# A minibinder against a Nostocales sugar ABC transporter permease

A phenylalanine, set in a loop just ahead of an aspartate and a proline, was the most distinctive residue of this site. It belonged to a sugar ABC transporter permease from Nostocales, of which the sequence below may be a single domain. The binder was a helical protein of 74 residues.

Target: MTTPSTVEVTISLFDPDLDEQELQEKVQNLLPQIREVDGVEEASLVEVQAAPEYAKGDGFVVGTVKAVIVAGSKALFDFLKERLSGKPIELTVKAPDGRELRIKAENEEKFTFAFEKAQEFLNTPR

Starting binder: ESEEEIEERLEEYEIALRIIGEKIELILDAMLERAENGEEISEEKLEKRISNIDFYIEQYRPVLIGFLEFLASQ

Predicted complex (target, then binder):
Amino acid sequence: MTTPSTVEVTISLFDPDLDEQELQEKVQNLLPQIREVDGVEEASLVEVQAAPEYAKGDGFVVGTVKAVIVAGSKALFDFLKERLSGKPIELTVKAPDGRELRIKAENEEKFTFAFEKAQEFLNTPR
Amino acid sequence: ESEEEIEERLEEYEIALRIIGEKIELILDAMLERAENGEEISEEKLEKRISNIDFYIEQYRPVLIGFLEFLASQ
């Protein structure tokens, strides 16, 4: 019996009219909600690895959350579609075998497309 | 350090640099799209977009230098 695999999903908010503080506040507000979604095992802000003291920011990549989900789960994608549809976002999905899918979604139609492609990607081993 | 730990650090640098760079690209793409559509932009919105670009460049530069130094140490 193999153990269930996990998938890493990186969600980044992109809005040219919001500054770094506004973007970071939005993801900080989303983070506890993401942690409550079925199938999400871990979720955190993304740290800027080994940043020098003069680097801008508080040690985090602005507007970005990384979540670890159970493979096959779609609850996180449903949550993101409900909460972020129509806003510029990027999804990066990393399968357990190391394959990576990166999709930018700027509106509801592209978000739906990205969600469907992420599901196909996770259900089609390569 | 193990090979797995090195790969994790490389991935973390790559993710950070990629996302920061894409935030700059988003602002540039928005300005290009506005220009192509003949849409005006307020002075306040323009100043905010320029300030955001400045912030992202100042975040990108030190992270990039750190990445290059890490690569050189391998």
């Amino acid at each position: 019996m193999t153990t269930p695999s996990t998938v890493e999903v990186t969600i980044s908010l992109f809005d040219p009219d919001l500054d770094e503080q506004e973007l970071q506040e939005k993801v900080q507000n989303l983070l506890p909600q993401i942690r409550e979604v079925d199938g999400v095992e871990e979720a955190s802000l993304v740290e800027v690895q080994a940043a020098p003291e003069y680097a801008k920011g508080d040690g985090f990549v602005v507007g970005t959350v990384k979540a670890v989900i159970v493979a096959g789960s779609k609850a996180l994608f449903d949550f993101l579609k409900e909460r972020l549809s129509g806003k510029p976002i990027e999804l990066t999905v990393k399968a357990p075998d190391g394959r990576e899918l990166r999709i930018k979604a700027e509106n509801e139609e592209k978000f739906t497309f990205a969600f469907e492609k992420a599901q196909e990607f996770l259900n089609t081993p390569r | 350090e193990s090979e797995e730990e090195i790969e994790e650090r490389l991935e973390e640098y790559e993710i950070a640099l990629r996302i920061i760079g894409e935030k700059i690209e988003l602002i540039l793409d928005a300005m290009l799209e506005r220009a192509e559509n003949g849409e005006e932009i307020s002075e306040e919105k323009l100043e905010k977009r320029i300030s955001n670009i400045d912030f992202y460049i100042e975040q990108y530069r030190p992270v990039l230098i750190g990445f290059l130094e890490f690569l050189a140490s391998q």

All structures and binding effects described here were computed, and none was measured.

At the start, binder helix 1 lay across that phenylalanine, the target's F14, and reached its neighbors D15 and P16. Helix 2 ran from the target's acidic D17 and D19, past its V62, to its V48 and Y54. Each mutant carried one change and was compared with the parent sequence, meaning the best design up to that point.

## Helix 2, from the acidic loop to target V48

Binding-wise, the K48R variant was predicted to be essentially unchanged. The binder's lysine had hydrogen-bonded to the backbone of target D17 and formed a salt bridge with target E22. Arginine, also long and positive, kept both interactions, and its loss of packing against target L18 and D19 had no evident cost.

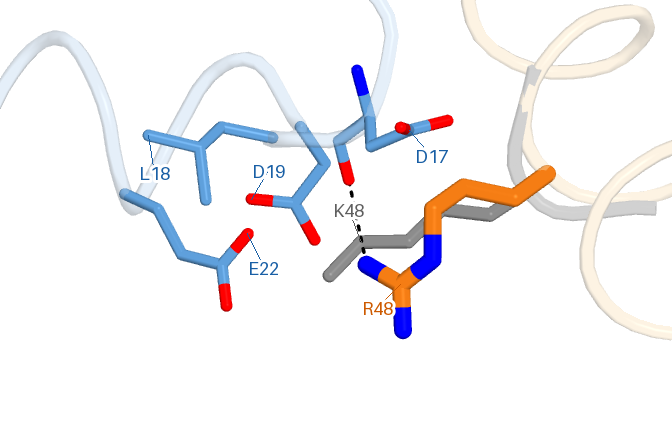
Binder K48R beside target D17, L18, D19 and E22, with the old side chain in gray, the new one in orange and the target in blue. The close-ups each come from a single predicted structure, whose polar contacts are dashed; a bond that most other predictions lack is treated as absent in the text.

Predicted affinity following V63D turned out far lower. The binder's valine had rested against target V48, and with aspartate the complex could no longer be modelled with confidence. A likely reason is that a carboxylate pressed against a hydrocarbon side chain gives up water and finds no polar partner in return.

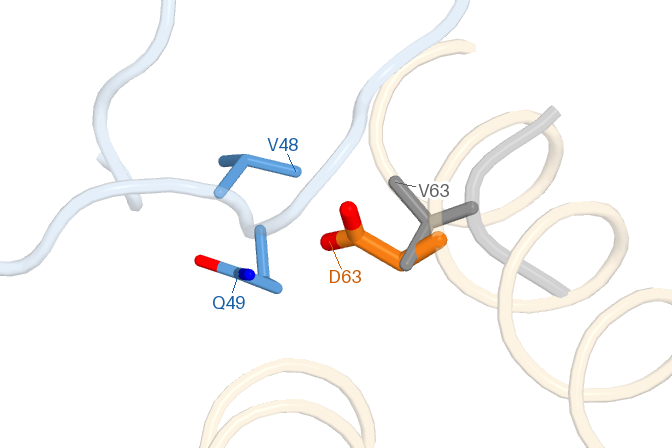
Binder V63D, laid onto the pose of the parent sequence, near target V48 and Q49.

For K45I, computed binding to the target was steady. The binder's lysine had formed a salt bridge with target D17, whereas isoleucine made no lasting contact. Exposed ion pairs compete with water and often contribute little, as seemed to be the case here.

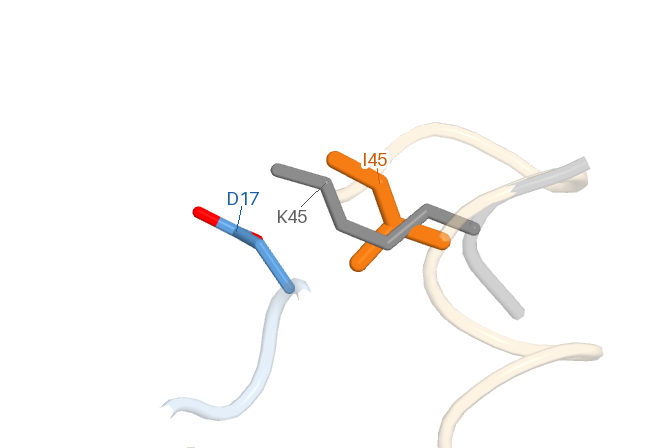
Binder K45I beside target D17.

The P62G mutant was expected to bind the target more avidly than the parent sequence. Proline in helix 2 had packed against target P52, Y54 and A55, while glycine instead made a backbone-to-backbone hydrogen bond with target A51. Removing the ring, which also frees a backbone NH, may have let the chains settle closer. In helix 1, Y13 and A16 gained contact with target V48, and Y13 bonded to the backbone of target Q49. P62G was carried forward.

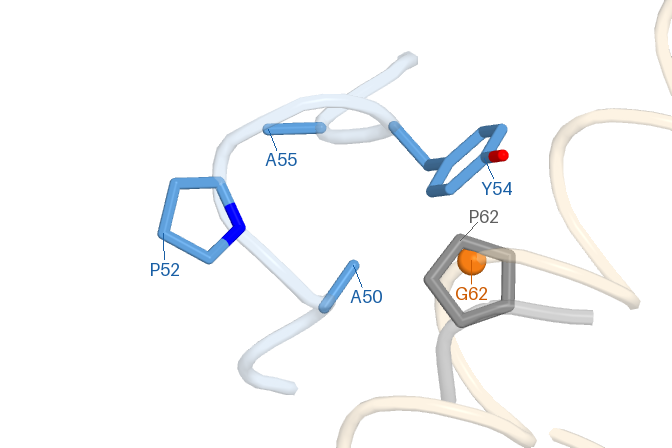
Binder P62G among target A50, P52, Y54 and A55.

## Around target V48 and Q49

Once A16W was introduced, the modelled interaction with the target weakened. The small alanine in helix 1 had touched only target V48. Tryptophan spread over target V46 through Q49 and V61, but binder Y13 lost its packing on V48, and binder N52 lost a hydrogen bond to the backbone of target P16. The large ring probably shifted the binder, costing more than its own contacts repaid.

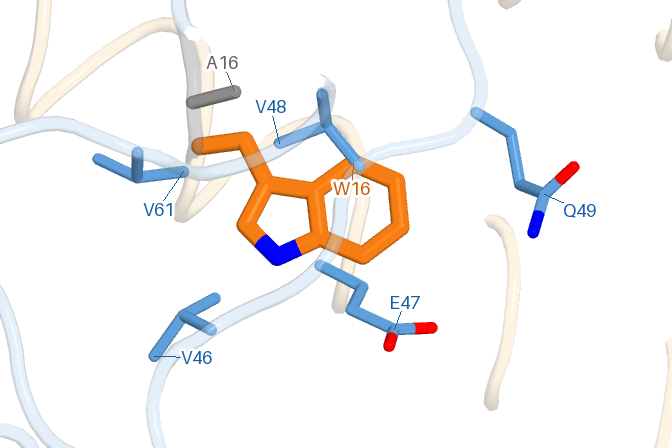
Binder A16W against target V46, E47, V48, Q49 and V61.

Binding-wise, the A16Y variant was also predicted to be impaired. Tyrosine kept the contact with target V48 and added V61, yet binder K45 and K48 no longer packed on target D17, nor binder R49 on target P16. Both aromatics thus disturbed distant contacts, suggesting that position 16 had little spare room.

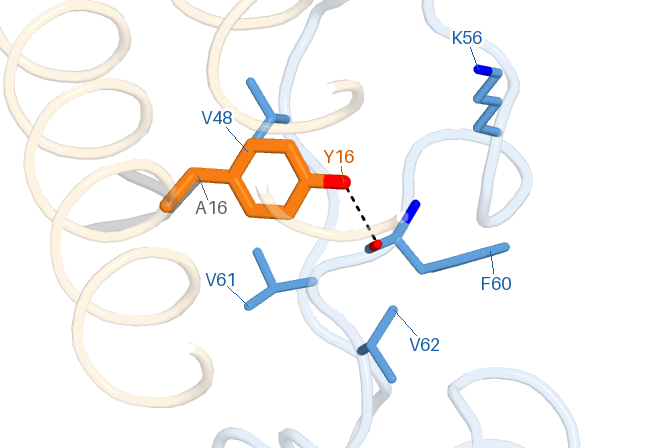
Binder A16Y with target V48, K56, F60, V61 and V62.

Computed affinity following G66H turned out about the same. Glycine in helix 2 had only grazed target Q49, A50 and A51. Histidine packed against Q49 and A50 and hydrogen-bonded to Q49, but binder Y13 lost its hold on target V48 and Q49, so the gains and losses may have cancelled.

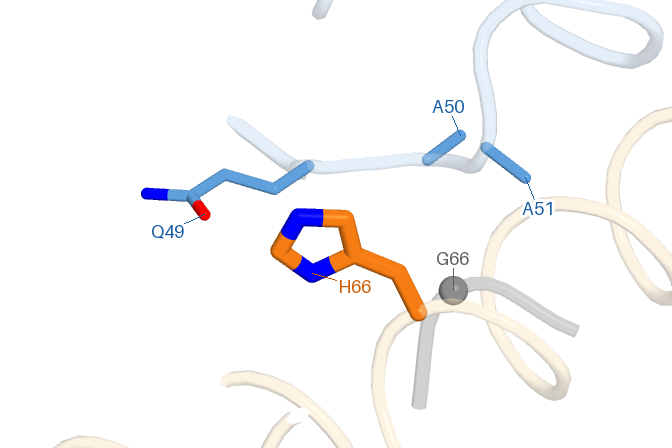
Binder G66H beside target Q49, A50 and A51.

## Helix 1 over target F14 and P16

For K23Q, predicted binding held steady. The binder's lysine had packed on target F14 and V62 and hydrogen-bonded to the backbones of target L13 and V62. Glutamine kept the L13 bond and the F14 contact while letting go of V62. A positive charge therefore seemed unnecessary here.

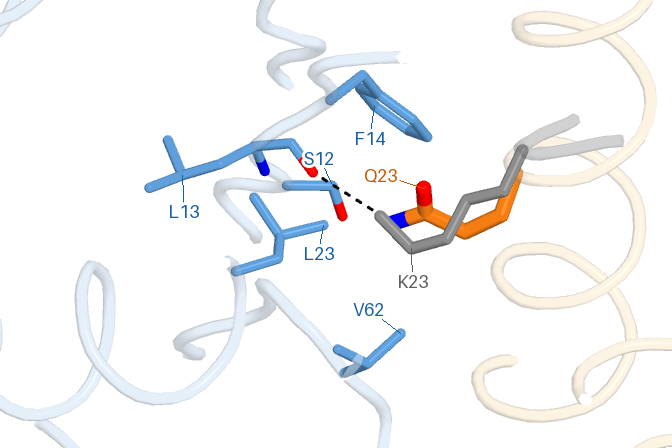
Binder K23Q with target S12, L13, F14, L23 and V62.

The E22M mutant was expected to bind much as the parent sequence did. The binder's glutamate had lain against target F14, close to the like charge of target E90. Methionine removed that repulsion and packed on E90, but left F14, which may explain the lack of net gain.

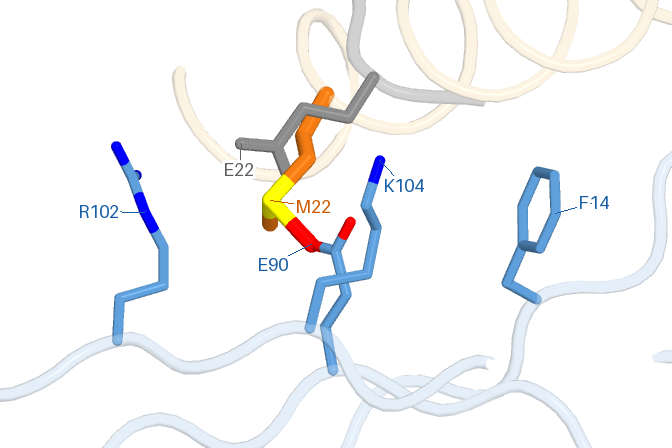
Binder E22M near target F14, E90, R102 and K104.

Once I19F was introduced, the computed interaction weakened. The binder's isoleucine had packed on target V61, whereas phenylalanine lay against target T10 in a strand. Binder I20 took up the V61 contact, and binder Y13 came away from target V48 and Q49. The rigid ring apparently fitted less well than a branched aliphatic side chain.

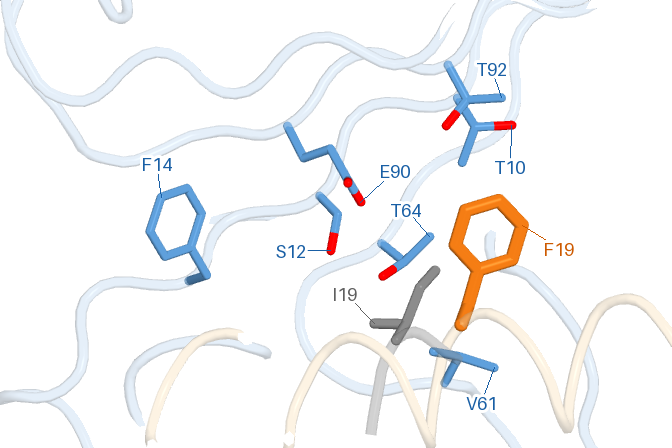
Binder I19F among target T10, S12, F14, V61, T64, E90 and T92.

Binding-wise, the A30Y variant was modelled as unchanged. Alanine and tyrosine both packed on target P16, and the ring found no further partner. Binder K45 lost its salt bridge to target D17, again without evident cost. Position 30 probably sat near enough to the rim to accommodate bulk.

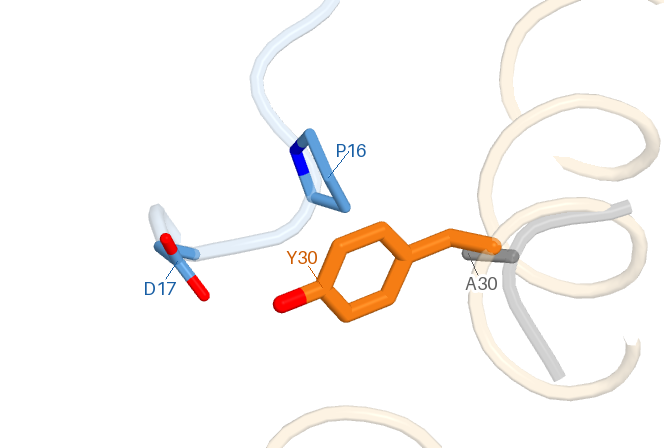
Binder A30Y beside target P16 and D17.

## Facing target V62 and the acidic loop

Predicted affinity following Y56N turned out lower. Tyrosine in helix 2 had merely brushed target E20, L23 and V62, and asparagine made no consistent contact. Elsewhere, binder Y13 came off target V48 and binder I27 off target P16. The tyrosine's own light contacts hardly explained the result, so it may also have supported the packing of the binder's helices.

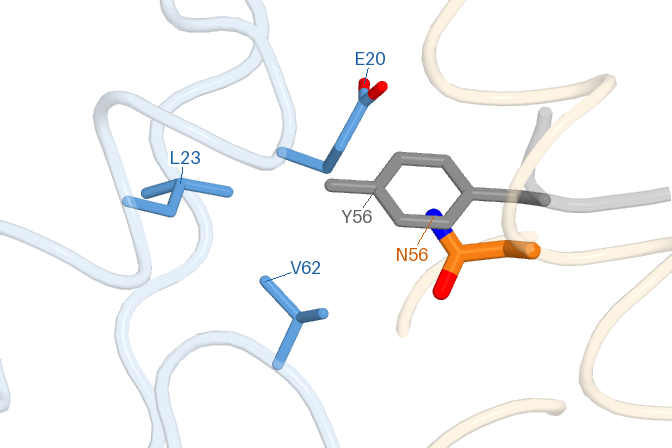
Binder Y56N near target E20, L23 and V62.

For Y56K, computed binding was far lower, and the mutant had no reliable bound arrangement. Lysine might have looked like a partner for target E20, but target L23 and V62 made the surroundings partly nonpolar. Together with Y56N, this suggested that the position needed a large, largely hydrophobic side chain and tolerated a positive charge especially poorly.

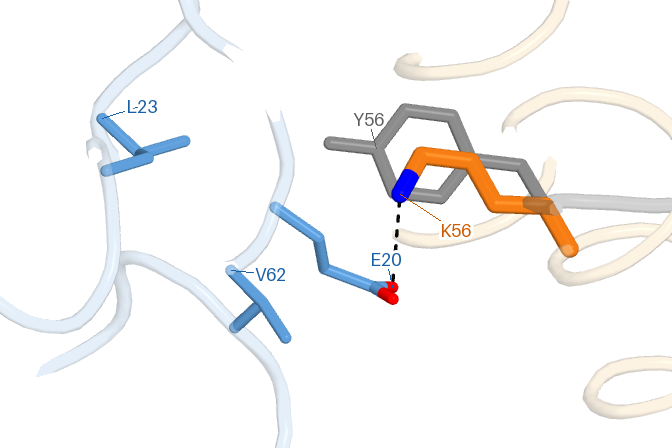
Binder Y56K near target E20, L23 and V62.

The K48L mutant was expected to bind about as well as the parent sequence. Leucine still packed on target D17 and D19, but could make neither the lysine's backbone hydrogen bond to D17 nor its salt bridge with target E22. Those polar contacts appeared dispensable.

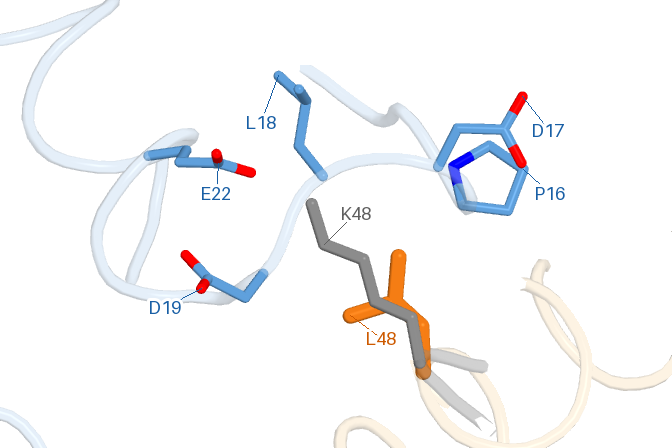
Binder K48L with target P16, D17, L18, D19 and E22.

Once K23H was introduced, the predicted interaction strengthened. Histidine gave up the lysine's bond to target L13, but kept the hydrogen bond to the backbone of target V62 and the packing on both V62 and F14. Binder I19 also gained contact with target F14, and binder E22 formed a salt bridge with target K104, although some packing on target P16 and D17 was lost. Since glutamine had brought no gain, the flat ring probably suited this spot in a way that a flexible polar chain did not. K23H joined P62G in the parent sequence.

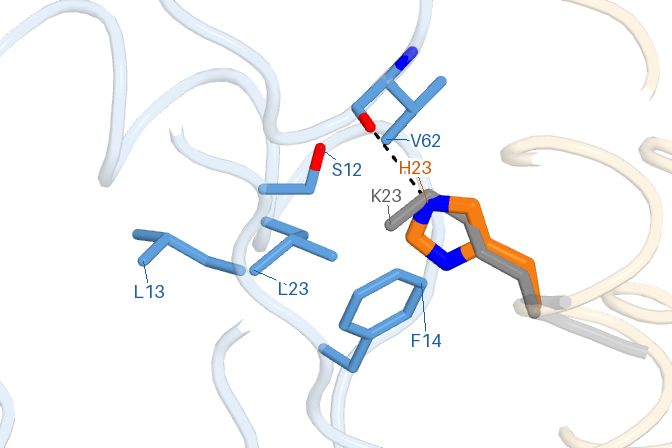
Binder K23H with target S12, L13, F14, L23 and V62.

## The polar rim and the loop around target V61

Binding-wise, the E58R variant was computed to be unchanged. Glutamate in helix 2 had packed against target K56, and arginine did likewise despite the reversal of charge. Both side chains were probably exposed enough for water to screen them.

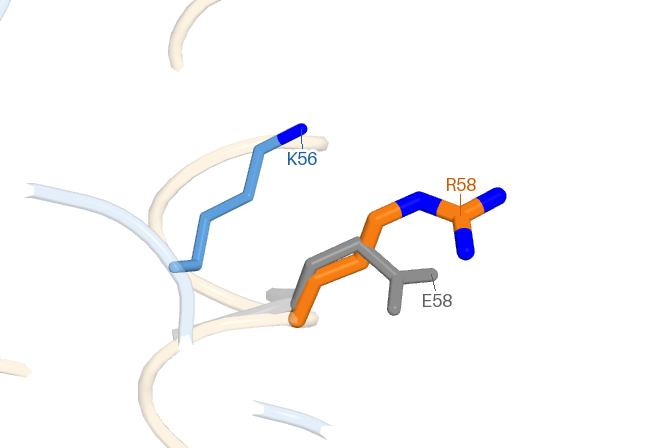
Binder E58R beside target K56.

Modelled affinity following K48Y turned out much the same. Tyrosine packed on target D19 and hydrogen-bonded to its backbone, replacing the lysine's links to target D17 and E22, while binder R34 picked up a salt bridge with D17. With arginine, leucine and tyrosine all tolerated, position 48 showed no clear chemical preference.

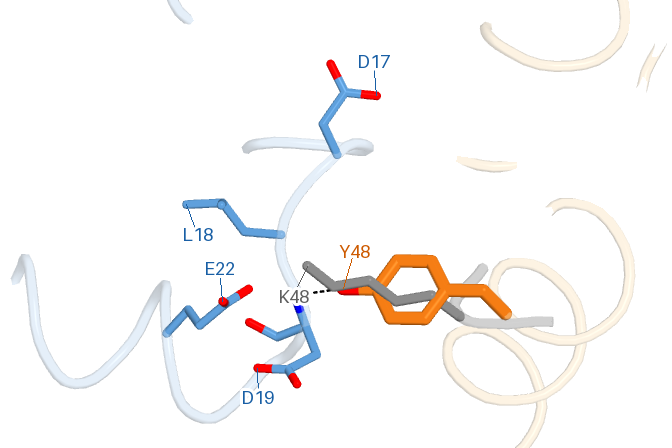
Binder K48Y with target D17, L18, D19 and E22.

For I20Y, predicted binding to the target was higher. Isoleucine in helix 1 had made no persistent contact with the target. Tyrosine packed on target V61 and V62 and hydrogen-bonded to the V62 backbone, taking over there from binder H23. Binder I15 also gained contact with target V46. Unlike the aromatics at positions 16 and 19, this ring seemed to fill available space, covering nonpolar surface while satisfying a backbone polar group. I20Y was kept.

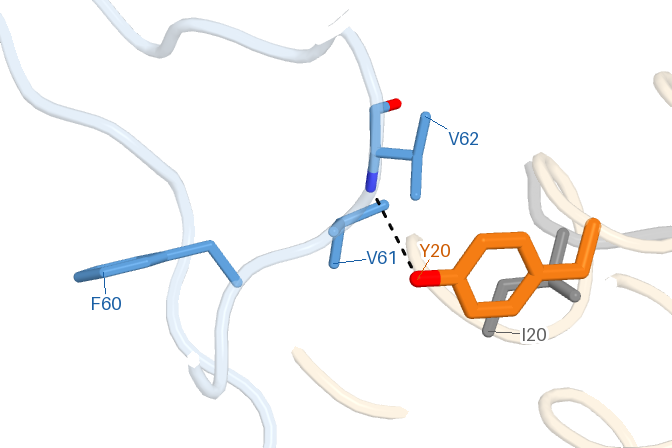
Binder I20Y against target F60, V61 and V62.

The E58R mutant, made again with Y20 in place, was expected to bind just as the new parent sequence did. The binder's glutamate now formed a salt bridge with target K56 and packed on target Y54, whereas arginine only skimmed Y54. Here too, an ion pair at the rim appeared to be worth little.

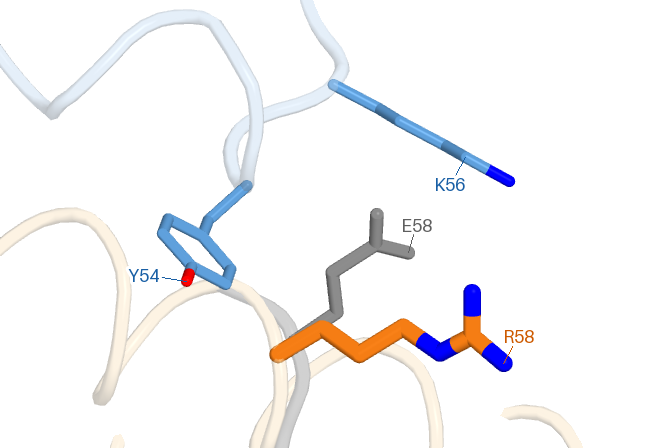
Binder E58R near target Y54 and K56.

## The interface as a whole

The best design combined P62G, K23H and I20Y. It was predicted to bind far better than the starting binder, and its interface was modelled with confidence.

Best design: ESEEEIEERLEEYEIALRIYGEHIELILDAMLERAENGEEISEEKLEKRISNIDFYIEQYRGVLIGFLEFLASQ

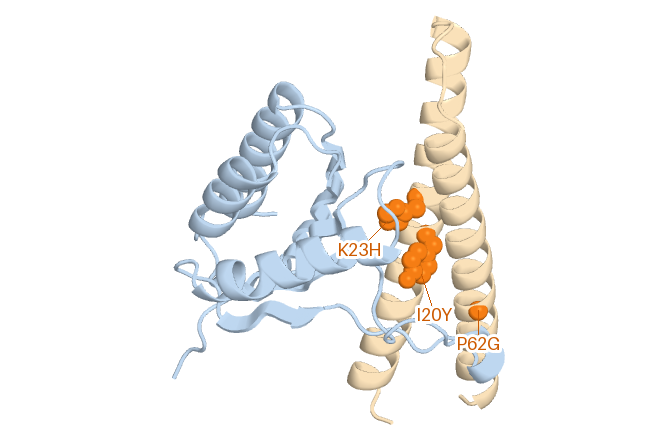
The whole final complex, with the target in pale blue, the binder in pale orange and the side chains that differ from the start as orange spheres.

The predictions favored a close fit over the target's F14, V48, V61 and V62. On the binder, that meant tyrosine at position 20 to reach V61 and V62, histidine at 23 against F14, and a branched aliphatic residue at 19. It also meant a small residue at 16 and a nonpolar one at 63, both facing target V48. Glycine was preferred to proline at 62, where the backbone met target A51, and tyrosine was the best of the residues tried at 56. Binder L26 and I27 on target P16, and binder F55 on target V62, also formed part of the interface, though their importance went untested.

The predictions disfavored aromatic bulk at binder positions 16 and 19, asparagine at 56 and, most strongly, lysine at 56 or aspartate at 63. Binder positions 22, 30, 45, 48, 58 and 66 accepted the changes tried without computed gain or loss. On this target, shape and backbone hydrogen bonds near the nonpolar center appeared to count for more than salt bridges at the edge.